Mutants of a minibinder against a bacterial macro domain protein

A valine in a surface loop, with two leucines before it and a glycine and proline after, marks this site on the target, a bacterial macro domain-containing protein. Nothing here has been tested at the bench: all structures and effects on binding are computed.

Target sequence: MTIEFVQGDLLDAPVEALVNAVNTVGVMGKGIALQFKNRFPQNMAAYSKACKSGLVNVGKVYVTETNLLVGPRWIINFPTKKHWRDNSQIEWIELGLQDLKSFIMRNAVKSIAIPALGAGNGGLDWRKQVKPIVAAALADLKEIDILVYEPLATG

Starting minibinder, 91 residues: MSFEEMIPDQQENVRLLIDLLAAAVRAHIEAREQHRREGTEESAEEARKKRRSVIFFARNLERYLRAVAANPRGPVMSEAEVAWLRRRGRQ

Structure prediction before any mutation:
């Protein structure tokens, strides 16, 4: 359908799938990831276990289901860093977006909320680097409601 | 499966979802009318936001009814799910 760039609380997005920016070591300690840990403890437990087993890697998403009767169905853990202290790299965002598209298509996801992947704590420039990449990667998805949550204008 | 065949807690869940959908529809109609009067990007975004809520609650109602039809005595929303829906409906 269309990509809308919005502001607000991603965790309240009216969508089937919520994307969570994570590292590969198994810690949700800051920012949106901490909010996901607090809101979806079963996702946190699965993500942590998967990290210990080497199943969470940059370039691929790690997805859990909420099993809720209502609300979001999928939590899509998108690695943007290897270690939480490291910076993100553009290549990891690009590869992850291709894997995300595959998940969306294979599972007929109709609506999805995406954070500013790799920006902020990840060190990438949202406006100049990440936003164009997200827009280009997802531009051909029709019939999908895509909400991309931009960083706030102030710090 | 008829509404009367649902257990009382399921009937209550359906009524909640219908009420939230109806409220979302009214909010959407109001936001569209406001945008018609103002013509600003801010009012357009508000109308789009309200439209998304309508779609969200409609899909949740369908999903819940489908789950009940598949397991007529099984699915009842938790208190946490109900609370989440009510918070979402206030937006």
């Amino acid at each position: 359908m269309t990509i809308e760039f919005v502001q607000g609380d991603l965790l309240d997005a009216p969508v089937e799938a919520l994307v969570n920016a994570v590292n590969t070591v198994g810690v949700m300690g800051k920012g949106i990831a901490l909010q996901f840990k607090n809101r979806f403890p079963q996702n946190m437990a699965a993500y942590s276990k998967a990290c210990k087993s080497g199943l969470v890697n940059v370039g691929k998403v790690y997805v859990t289901e909420t099993n809720l009767l209502v609300g979001p169905r999928w939590i899509i853990n998108f690695p943007t860093k290897k270690h939480w202290r490291d910076n993100s790299q553009i290549e990891w965002i690009e590869l992850g977006l291709q894997d995300l598209k595959s998940f969306i298509m294979r599972n007929a996801v109709k609506s999805i909320a995406i954070p500013a992947l790799g920006a902020g704590n990840g060190g990438l420039d949202w406006r100049k680097q990440v936003k164009p990449i997200v827009a280009a990667a997802l531009a051909d998805l029709k019939e999908i409601d895509i909400l991309v949550y931009e960083p706030l204008a102030t710090g | 499966m008829s509404f009367e065949e649902m257990i009382p807690d399921q009937q209550e869940n359906v009524r909640l979802l219908i009420d939230l959908l109806a409220a979302a529809v009214r909010a959407h109609i109001e936001a569209r009318e406001q945008h018609r009067r103002e013509g600003t990007e801010e009012s357009a975004e508000e109308a789009r936001k309200k439209r998304r809520s309508v779609i969200f609650f409609a899909r949740n109602l369908e999903r819940y009814l489908r789950a009940v039809a598949a397991n007529p005595r099984g699915p009842v929303m938790s208190e946490a799910e109900v609370a989440w829906l009510r918070r979402r409906g206030r937006q």

That valine is target Val70. The binder's three helices gather around it, while helices 2 and 3 also hydrogen-bond to the backbone of its loop and rest against target Pro14. Each mutant is compared with the reference, the best design up to that point.

1. Is the Glu4Asp mutant worse at binding than the reference? Prediction: No, they are comparable, and the reference stands. Binder position 4 lies in a loop, where neither acid makes a lasting contact with the target. Elsewhere, binder Arg63 gains contact with target Leu69, and binder Arg88 with target Asp12, to no evident benefit.

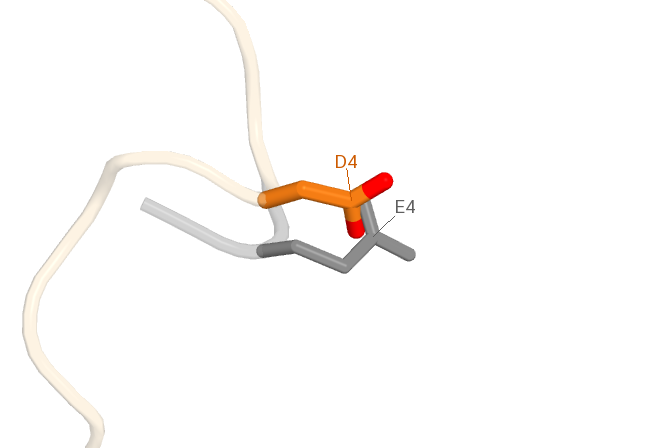
Glu4Asp is shown with the old side chain gray and the new one orange; target residues, blue in close-ups, are too distant to appear. In every panel, a dashed line is a polar contact in that particular model; the description keeps to bonds found in a majority of the models.

2. If we introduce Trp84Phe, should we expect the binder to improve? Prediction: Yes, improvement is expected, and this mutant becomes the reference. On helix 3, tryptophan lies against target Gly71 and Pro72, whereas phenylalanine keeps only Gly71. The smaller ring may fit more easily beside the loop, though the contacts alone do not explain the gain.

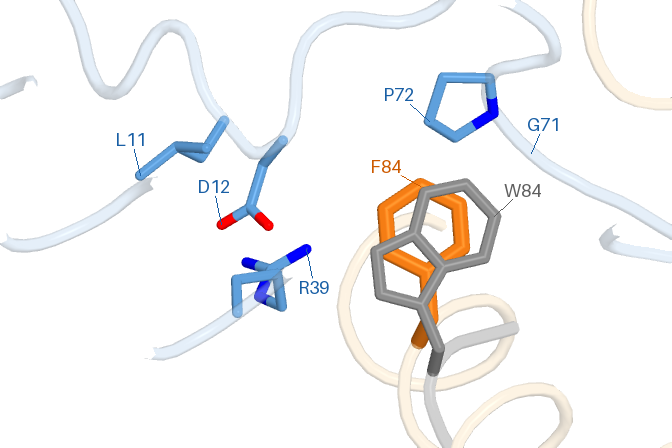
Trp84Phe is shown with target Leu11, Asp12, Arg39, Gly71 and Pro72.

3. Will Arg59Trp let the binder engage the target more strongly? Prediction: No, about as strongly, so arginine stays. From helix 2, it only grazes target Lys110, Ser111 and Asp145. Tryptophan settles against target Glu16 and Gly71, but binder Phe56 loses its own contact with that glycine, so gain and loss may cancel.

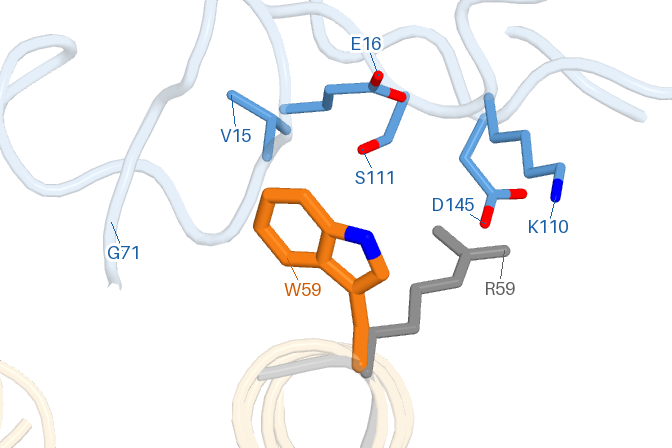
Arg59Trp is shown with target Glu16, Gly71, Lys110, Ser111 and Asp145.

4. Does Arg87Gln improve binding, or is it a liability? Prediction: It is a liability and is not kept. This helix 3 arginine forms a salt bridge with target Asp12, although it also sits near the positive charge of target Arg39. Glutamine finds no steady partner, which suggests that holding the aspartate is worth more than relieving the repulsion.

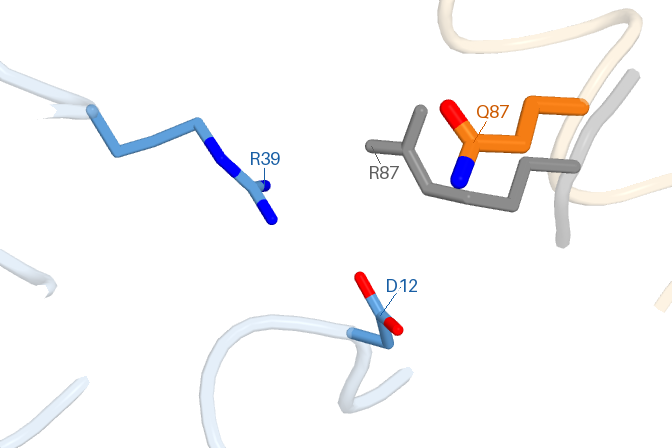
Arg87Gln is shown with target Asp12 and Arg39.

5. Is the Phe56Trp mutant worse at binding than the reference? Prediction: No, the two are on a par, and phenylalanine remains. Its ring projects from helix 2 onto target Pro14 and Gly71. Tryptophan keeps both and adds target Val15, so there appears to be room for a larger aromatic ring but little reward.

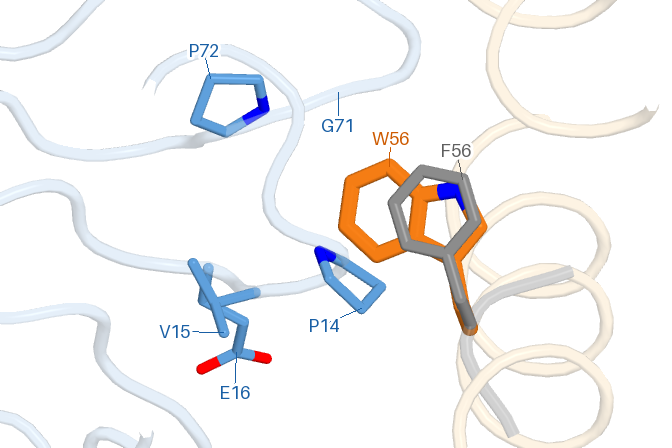
Phe56Trp is shown with target Pro14, Val15, Glu16, Gly71 and Pro72.

6. If we introduce Glu45Arg, should we expect a better binder? Prediction: Yes, a large improvement is expected, and the mutation joins Trp84Phe in the reference. The helix 2 glutamate has no stable contact just before this change, though in the starting design it lies near target Glu4, another acid. Arginine only brushes that residue. The likely benefit is a switch from repulsion to attraction, since charges act without close packing.

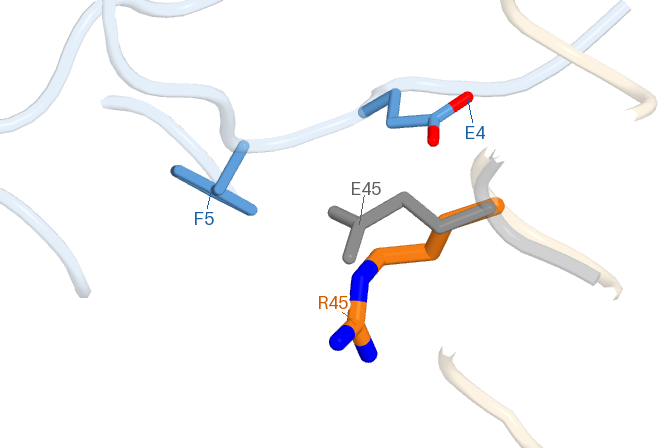
Glu45Arg is shown with target Glu4 and Phe5.

7. Will Phe56Leu let the binder hold the target more strongly? Prediction: No, far less strongly, and the reference is unchanged. Phenylalanine covers target Pro14 and Gly71, but the leucine mutant cannot be placed reliably on the target, so its contacts are unknown. Since tryptophan is tolerated, a broad aromatic face probably matters more here than hydrophobicity alone.

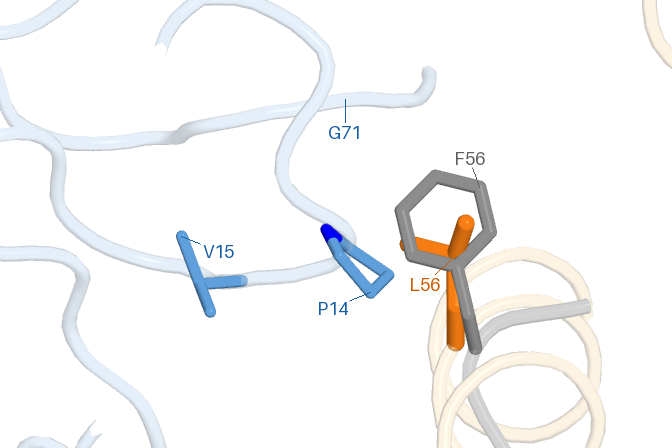
Phe56Leu is shown with target Pro14, Val15 and Gly71.

8. Does Asn60Met improve binding, or is it a liability? Prediction: It is a severe liability in this background and is set aside. The helix 2 asparagine rests on target Val70 and hydrogen-bonds to the backbone of Gly71. Methionine cannot offer that bond, but without a trustworthy model of the mutant complex, the cause of the decline is uncertain.

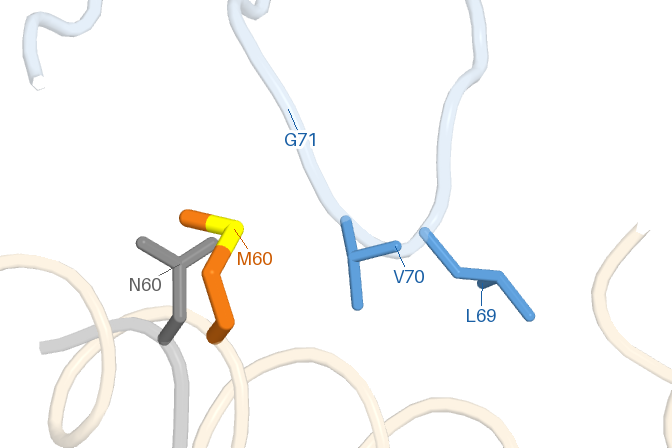
Asn60Met is shown with target Leu69, Val70 and Gly71.

9. Does the Gln34Glu mutant bind worse than the reference? Prediction: No, they are comparable, and glutamine stays. Neither side chain at this helix 1 position holds onto the target, so the added charge is probably too remote to matter.

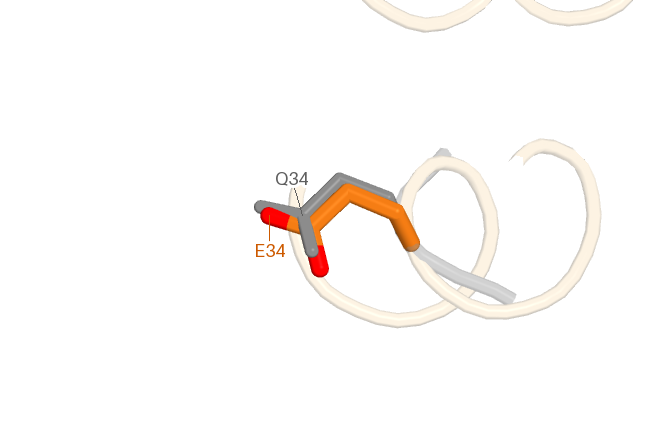
Gln34Glu is shown with no target residue near enough to draw.

10. If we introduce Arg88Val, should we expect the binder to improve? Prediction: Yes, and the mutation is carried into a new reference. Arginine on helix 3 leans on target Pro14, while valine only skims Pro14 and Asp12. Meanwhile, binder Phe56 reaches target Val15, and binder Gln91 gains a hydrogen bond to the backbone of target Asp12. The shorter side chain may help by letting its neighbours settle.

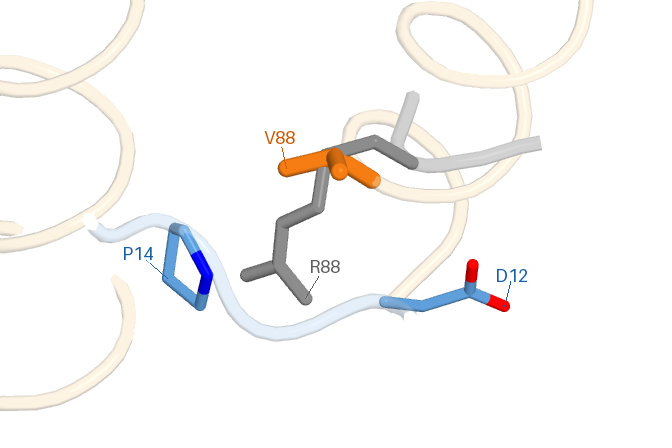
Arg88Val is shown with target Asp12 and Pro14.

11. Will Asn60His let the binder engage the target more strongly? Prediction: No, less strongly, so asparagine is retained. Histidine preserves both the contact with target Val70 and the bond to the Gly71 backbone. However, binder Phe56, Arg59 and Arg63 lose contact with target Val15, Lys110 and Val70, respectively. The bulkier ring may disturb helix 2, at a cost not repaid when binder Phe84 and Gln91 gain packing against target Val70 and Asp12.

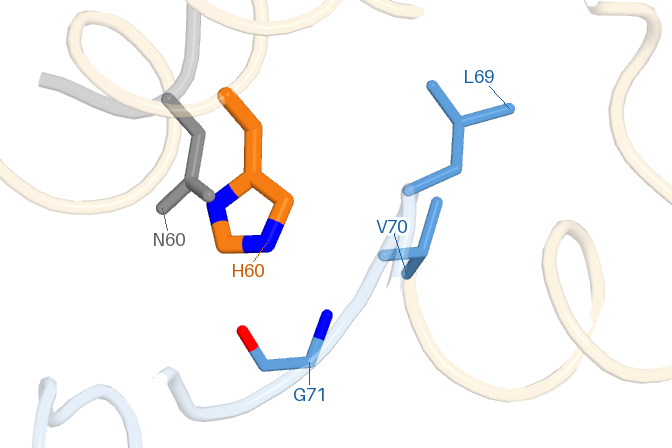
Asn60His is shown with target Leu69, Val70 and Gly71.

12. With Arg88Val now in the reference, does Asn60Met help binding or hurt it? Prediction: Neither; it is neutral and is not adopted. Methionine lies against target Val70 and Gly71 without asparagine's hydrogen bond. Binder Glu81 gains contacts with target Leu69 and the Val70 backbone, while binder Arg63 loses those with target Leu69 and the Leu68 backbone. The asparagine's bond thus seems dispensable here, and the contacts do not explain why the same mutation fares so differently in mutant 8.

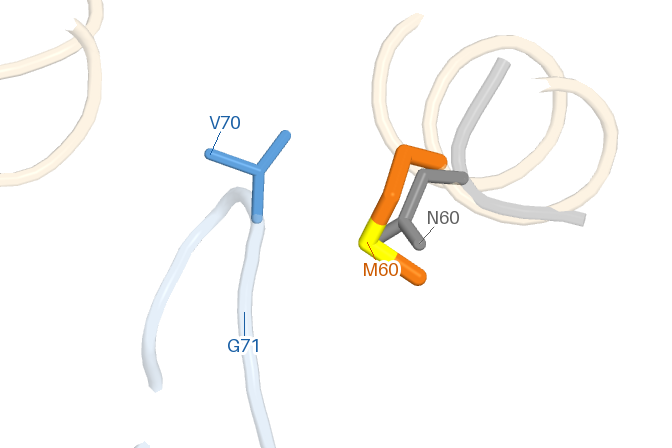
Asn60Met is shown with target Val70 and Gly71.

13. Is the Val76Glu mutant worse at binding than the reference? Prediction: No, they are much alike, and valine stays. In this binder loop, either residue makes only glancing contact with target Leu69. Binder Pro75 slips off that leucine as binder Glu81 gains a hydrogen bond to the backbone of target Val70, apparently an even trade.

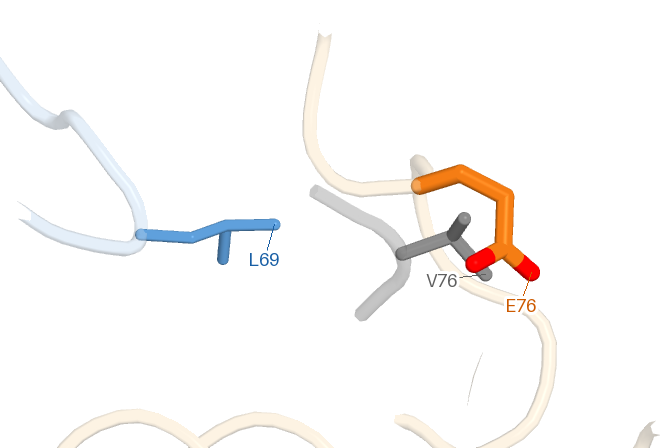
Val76Glu is shown with target Leu69.

14. If we introduce Arg52Leu, should we expect an improvement? Prediction: No, expect a decline, so the reference holds. Arginine on helix 2 lies against target Leu147, and leucine keeps that contact and adds target Asp145. Elsewhere, some packing is gained, but binder Arg63 loses its packing against target Leu69. The missing charge may be the cause, since this patch is acidic and the arginine pairs with target Glu4 in the starting design.

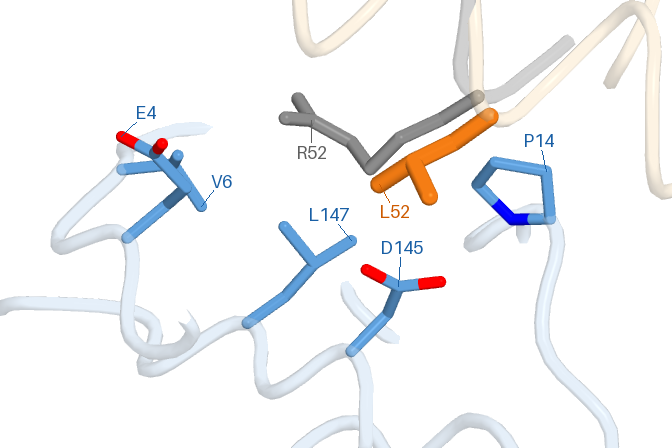
Arg52Leu is shown with target Glu4, Val6, Pro14, Asp145 and Leu147.

15. Will Arg87His let the binder engage the target more strongly? Prediction: No, about as strongly, and arginine is kept. Histidine still touches target Asp12, replacing the salt bridge with a hydrogen bond and removing the like-charge pairing with target Arg39. Taken with the glutamine mutant, this suggests that staying in contact with the aspartate matters more than carrying a full charge.

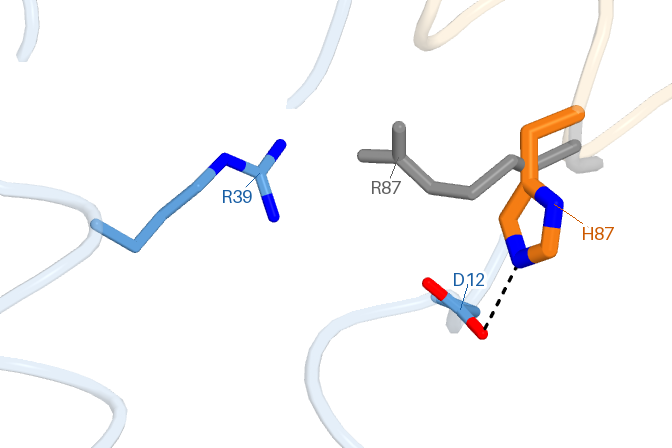
Arg87His is shown with target Asp12 and Arg39.

The best design overall is mutant 10, Glu45Arg + Trp84Phe + Arg88Val. It is predicted to bind far better than the start, and its interface is modelled with confidence.

Final sequence: MSFEEMIPDQQENVRLLIDLLAAAVRAHIEAREQHRREGTEESAREARKKRRSVIFFARNLERYLRAVAANPRGPVMSEAEVAFLRRVGRQ

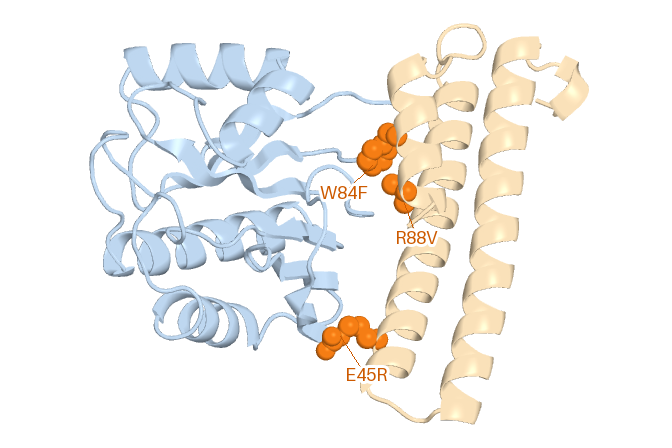
The whole final complex has the target pale blue and the binder pale orange, with the Glu45Arg, Trp84Phe and Arg88Val side chains as orange spheres.

What does this target want from a binder? The predictions favor a hydrophobic cradle for target Leu69 and Val70, supplied by binder Tyr64, Pro75, Met77 and Leu85, with Asn60, Arg63 and Glu81 hydrogen-bonding to the loop's backbone. Of these, only position 60 is varied, and asparagine is the safest choice: histidine is predicted to weaken binding, and methionine is neutral at best.

Around that core, the predictions favor an aromatic ring at binder position 56 over target Pro14, arginines at binder positions 45 and 52 toward the patch around target Glu4, and arginine or histidine at binder position 87 to hold target Asp12. On helix 3, they prefer phenylalanine to tryptophan at 84 and valine to arginine at 88. They argue against glutamate at 45, leucine at 52 or 56, and glutamine at 87.